A tryptophan, set in a helix beside strands and acidic loops, marks the site studied here on UPF0473 protein LAF_0524 from Limosilactobacillus fermentum. The binder was a nanobody, and residues are numbered sequentially along each chain. All structures and outcomes came from computation, not from experiment.

Target: MSEQTPRDDGEIFTLVDEAGNEELYKEAMRFQSPETGKWYICLYPLDEENDEEVGIQAFAFEEPTSEEDELELLPIENDAEWEMVQEVLNTFIDDDGNFNA

Starting nanobody: QWQLVESGGGLVQAGGSLRLSCTASGFTFSISRMGWYRQTAGNEREWVAWIRRGGRTNYADSVKGRFTISRDNAKNTVYLQMNSLKPEDTAVYYCAARTLVGRPGDPFEYWGQGTPVTVSS

Predicted complex (target, then binder):
């Protein structure tokens, strides 16, 4: 019997909404831009893991300076930076609109 | 900033045809799922059709065989060809886009302002 792994080794994050509710998100992928040297990560709601049309949120982050530092998610506020991120993510979206990282 | 602008609505006799267009700007059209919805007064918005980036389509049962959705990624435009129109097709038709990826706080769905279609008997 072949071992079936769970969905990729993506990290689970807790995000807090405006009302203070904690929501669990799972990493779909991360990548480093060769142009900027910055890292980016894509998350989806964990409770929607098996949904066909789950929405993916993208963040920037800085590499932790030590193993003990938590990964800090940053918004992507620059529109040109956002366009570059979208172009990268486009390569992982198939003809049916499914995200295949 | 995102914008969806519909056109092509109007008054048409039952059995006639109309072609709706929707032109997008301010987002990456080619990775978005595009669709059409319609709404009559006092009712919730009803899904009509969608088309995925690669061209795969799906339709509400009420319009299958009469309506055809298509897209032109080079023109950032989605179309709805409506044939064999019936009075019950009378509605305001809305273009919609659904993005698969967004920034926190961004909506995943975007809507046009609507174009009215009236089918007289």

At the start, the binder's CDR3 loop paired its backbone with target Ile56 and Ala58 and laid Arg103 against that tryptophan, Trp82. CDR2 met target Asp95 and Asp96, while CDR1 reached target Glu53 and Asn90.

## Round 1: positions 54 and 100

Gly54 to Asn with Leu100 to Tyr gave a better predicted binder, and both edits were kept. In CDR2, Asn54 hydrogen-bonded to target Asp95, replacing glycine's backbone bond. In CDR3, Tyr100 retained leucine's contacts with target Ile56, Ile93 and Gly97, and its larger ring also reached Glu53. Either edit could explain the gain.

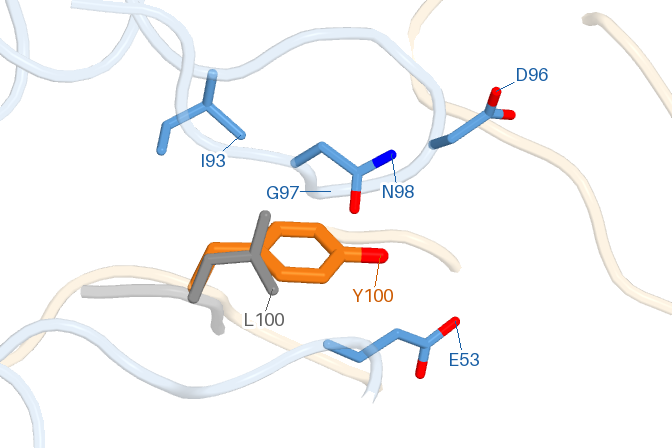
Leu100 to Tyr (old side chain gray, new orange) near target Glu53, Ile93 and Gly97 (blue). Here and below, any dashes link polar atoms that lie close in one sampled model; the text counts only contacts that most of the models share.

## Round 2: positions 31, 53 and 102

Ile31 to Leu, Arg53 to Ser and Gly102 to Val were together predicted to be harmless, but were not adopted. Leu31 in CDR1 added packing against target Gln86, whereas the short Ser53 lost arginine's hydrogen bonds to target Asn90 and Ile93. Val102 preserved the backbone pairing. Gains and losses may have cancelled.

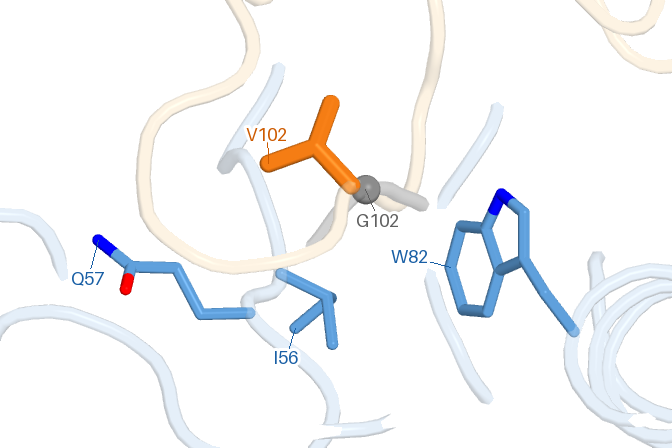
Gly102 to Val beside target Ile56, Gln57 and Trp82.

## Round 3: position 100

Tyr100 to Phe ranked slightly higher and was carried forward. The ring still lay against target Glu53 and Gly97, though no longer Ile93. The hydroxyl seemed dispensable, but the contacts did not explain the gain.

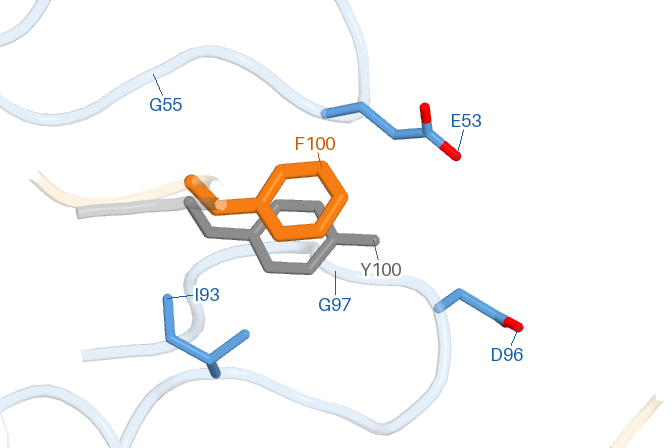
Tyr100 to Phe among target Glu53, Ile93 and Gly97.

## Round 4: positions 31, 53 and 99

Ile31 to Leu, Arg53 to Ser and Thr99 to Leu ranked about level with the best design so far, which stayed in place. Leu31 again reached target Gln86, perhaps offsetting Ser53's loss of hydrogen bonds and a salt bridge to target Asp95. Neither residue at binder position 99 made lasting contact.

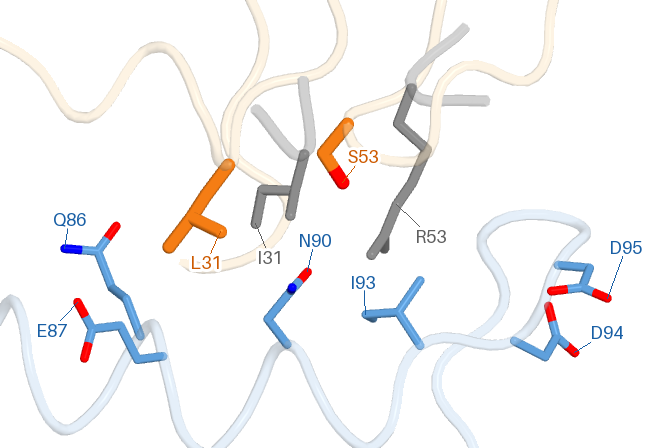
Arg53 to Ser and Ile31 to Leu near target Gln86, Asn90 and Asp95.

## Round 5: positions 54, 100 and 109

Asn54 to Gly, Phe100 to Leu and Glu109 to Asp were predicted to impair binding severely and were dropped. The side chains touching target Asp95, Glu53 and Gly97 shrank, and the nanobody could not be placed reliably. This was the starting sequence except at position 109, where glutamate had made no steady contact.

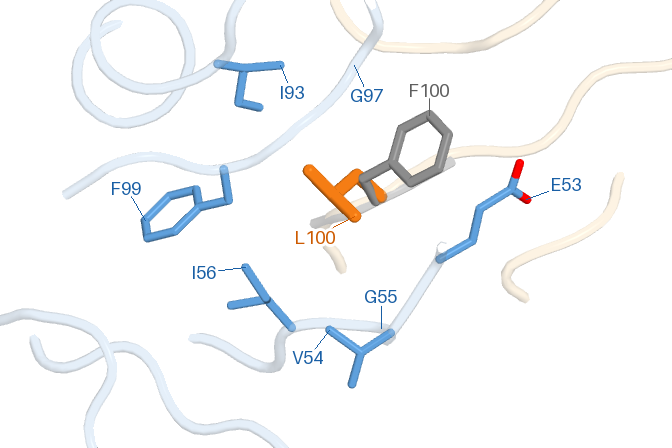
Phe100 to Leu with target Glu53, Ile56, Ile93 and Gly97.

## Round 6: positions 100 and 106

Phe100 to Leu with Asp106 to Glu ranked far lower and was discarded. No dependable pose emerged. Binder Asp106 had only grazed target Trp82, so losing the ring against target Glu53 and Gly97 was a plausible cause, though not an isolated one.

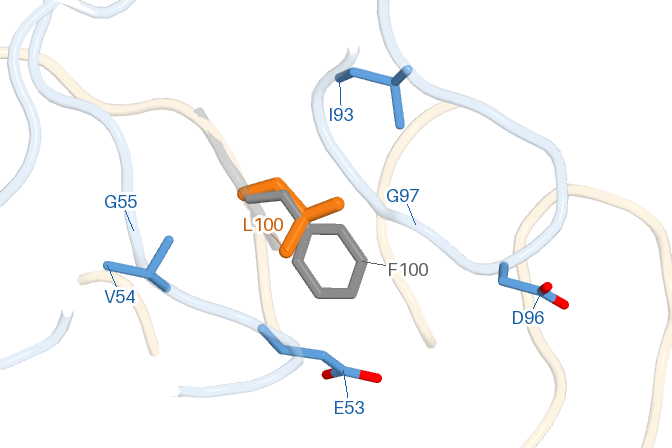
Phe100 to Leu near target Glu53, Gly55 and Ile93.

## Round 7: position 101

Val101 to Leu made a poorer predicted binder, so valine stayed. This CDR3 residue kept target Leu89 but traded Ile93 for Ile56. Binder Phe27 gained helix contacts, while Thr28, Arg33 and Asn54 lost polar bonds. Leucine suited the hydrophobic patch chemically, but its length may have shifted the loops.

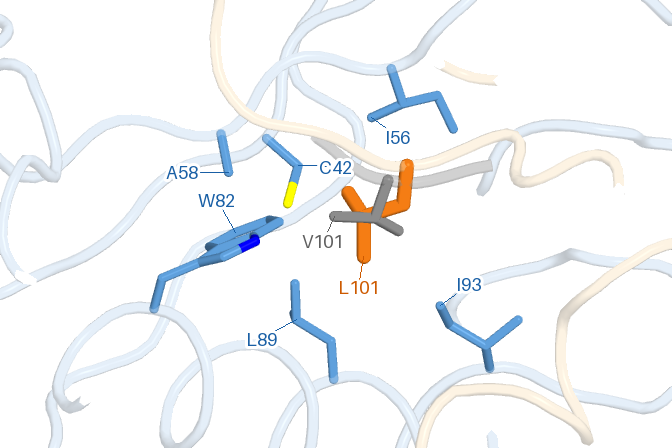
Val101 to Leu among target Ile56, Trp82, Leu89 and Ile93.

## Round 8: positions 31, 100 and 103

Ile31 to Thr, Phe100 to Asn and Arg103 to Phe were predicted to be very harmful and were rejected. The pose became uncertain. Two hydrophobic side chains had turned polar, and phenylalanine could not reproduce arginine's salt bridge to target Asp79. Any of these might have mattered.

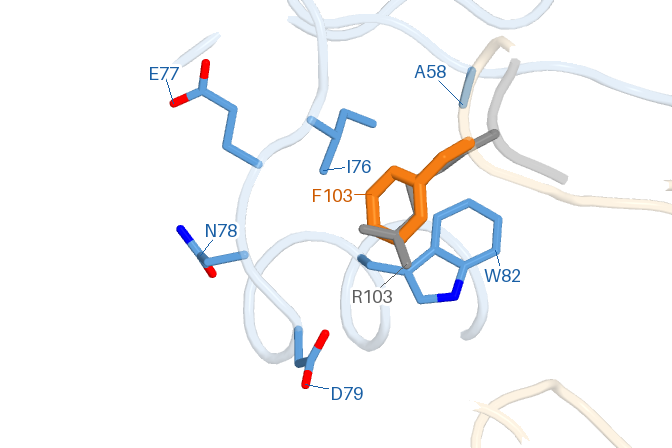
Arg103 to Phe beside target Ile76, Asp79 and Trp82.

## Round 9: positions 100 and 104

Phe100 to Glu with Pro104 to Asn ranked lower and was not kept. Glu100 packed against target Ile93 and Gly97 but brought a probably unfavorable negative charge between acidic loops. Asn104 exchanged proline's packing against target Phe59 for hydrogen bonds to Ala58 and Ile76, while binder Arg103 lost its own bond to Ile76.

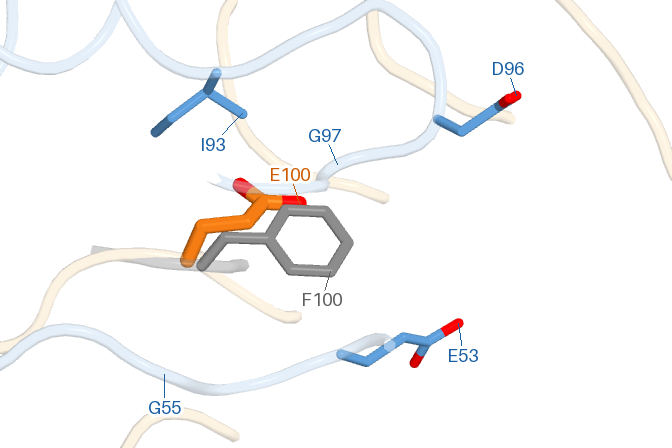
Phe100 to Glu near target Glu53, Ile93 and Asp96.

## Round 10: positions 53, 100 and 101

Arg53 to His, Phe100 to Pro and Val101 to Leu produced a much poorer predicted binder, which was set aside. With no trustworthy pose, explanations were tentative. Proline lacks the amide hydrogen and could have disrupted pairing with target Ile56, and mostly neutral histidine was unlikely to keep the salt bridge to target Asp95.

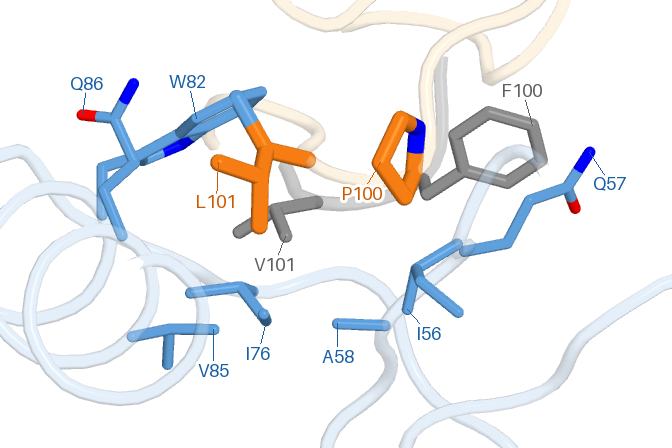
Phe100 to Pro and Val101 to Leu near target Ile56, Ala58 and Trp82, with the old binder laid onto the new pose.

## Round 11: position 54

Asn54 to Gly alone was predicted to impair binding and was not retained. It removed the side chain that had packed against and hydrogen-bonded to target Asp95, and left the pose unresolved. Asparagine apparently helped anchor CDR2 in this design.

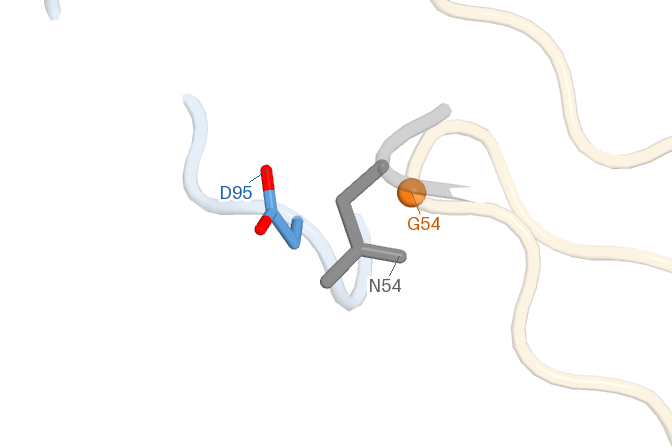
Asn54 to Gly beside target Asp95.

## Round 12: positions 31, 54 and 106

Ile31 to Leu, Asn54 to Gly and Asp106 to Glu ranked slightly higher, becoming the best design so far. Leu31 added target Gln86 to its Asn90 contact. Gly54 only brushed target Asp95, but binder Arg52 now packed there, possibly compensating. Glu106, like aspartate, hardly met target Trp82. The cost of glycine evidently was offset by the accompanying edits.

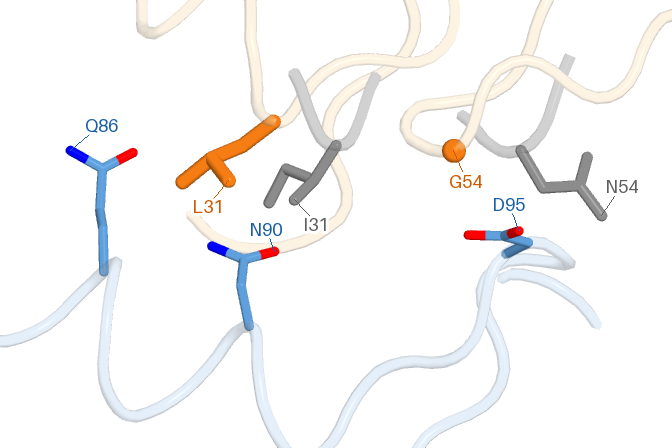
Ile31 to Leu and Asn54 to Gly with target Gln86, Asn90 and Asp95.

## Round 13: positions 98, 100 and 109

Arg98 to His, Phe100 to Leu and Glu109 to Asp were jointly predicted to be harmful and were dropped. His98 lost arginine's hydrogen bond to the backbone of target Glu53. Leu100 kept the pairing with target Ile56 but none of the ring's packing. Asp109 made no steady contact.

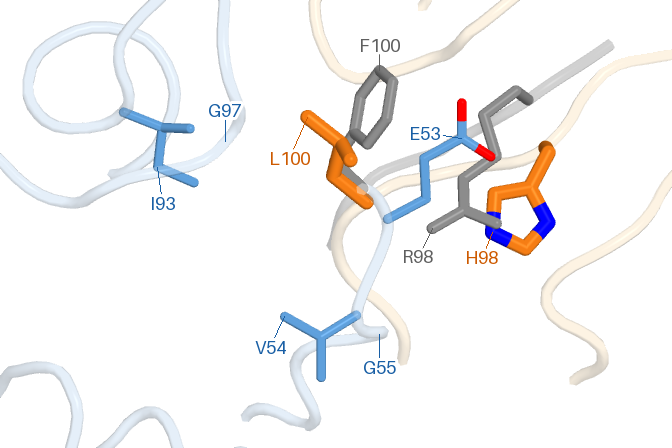
Phe100 to Leu and Arg98 to His near target Glu53, Ile93 and Gly97.

## Round 14: positions 31, 52 and 108

Leu31 to Gln, Arg52 to Tyr and Phe108 to Tyr ranked far lower and were discarded. Gln31 lost leucine's packing on the target helix, and neutral Tyr52 gave up the salt bridge to target Asp96. These losses may have outweighed Tyr108's new hydrogen bonds to the backbone of target Ile56 and Gln57.

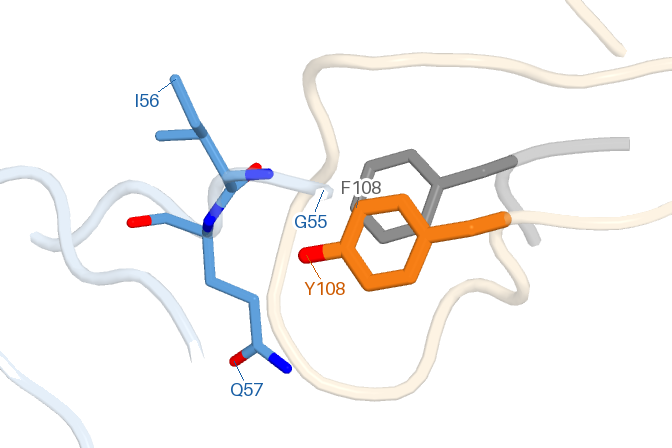
Phe108 to Tyr against target Gly55, Ile56 and Gln57.

## Round 15: positions 98 and 100

Arg98 to His with Phe100 to Leu was predicted to improve binding greatly and was kept. His98 again scarcely reached target Glu53, but Leu100 now retained the packing against Glu53, Ile93 and Gly97. Binder Arg52 lost its salt bridge to target Asp96 and gained one to Glu52. Round 13 differed only by Glu109 to Asp, implicating that edit, although the residue's lack of contacts left the reason unclear.

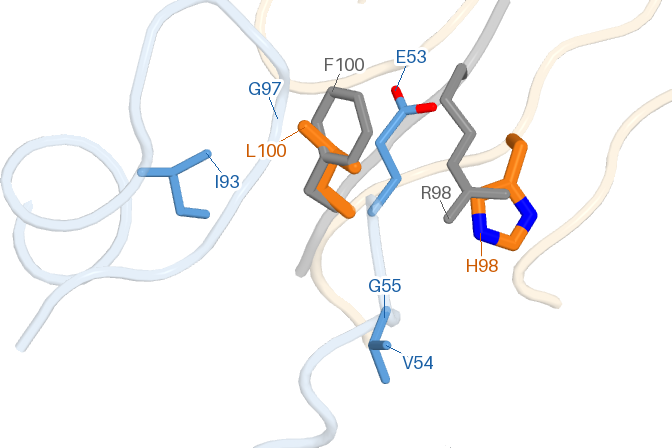
Phe100 to Leu and Arg98 to His beside target Glu53, Gly55 and Ile93.

## What the predictions favor

The round 15 design was the overall best: QWQLVESGGGLVQAGGSLRLSCTASGFTFSLSRMGWYRQTAGNEREWVAWIRRGGRTNYADSVKGRFTISRDNAKNTVYLQMNSLKPEDTAVYYCAAHTLVGRPGEPFEYWGQGTPVTVSS

It ranked far higher than the start, with a confidently modelled interface. Its net edits were Ile31 to Leu, Arg98 to His and Asp106 to Glu.

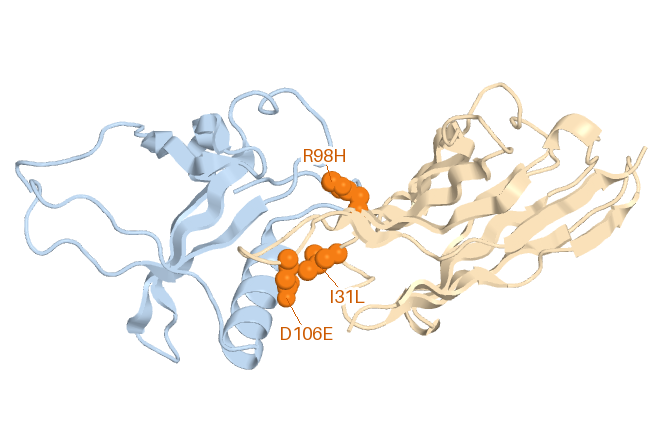
The final complex, with the target pale blue, the binder pale orange and side chains differing from the start as orange spheres.

The predictions favor a CDR3 whose positions 100 and 102 pair with the backbone of target Ile56 and Ala58, surrounded by hydrophobic Val101, Pro104 and Phe108. Position 100 suits a hydrophobic side chain, with the choice of leucine or a ring depending on the other residues. Binder Leu31 covers target Gln86 and Asn90. Arginines at binder positions 33, 52, 56 and 103 complement the acidic surface, while Arg53 appeared replaceable by serine alongside Leu31.

The predictions argue against leucine at 101 and aspartate at 109, and against removing Asn54 without other edits. Less certainly, because they came only in combinations, they disfavor asparagine, glutamate or proline at 100 and loss of the positive charge at 52 or 103.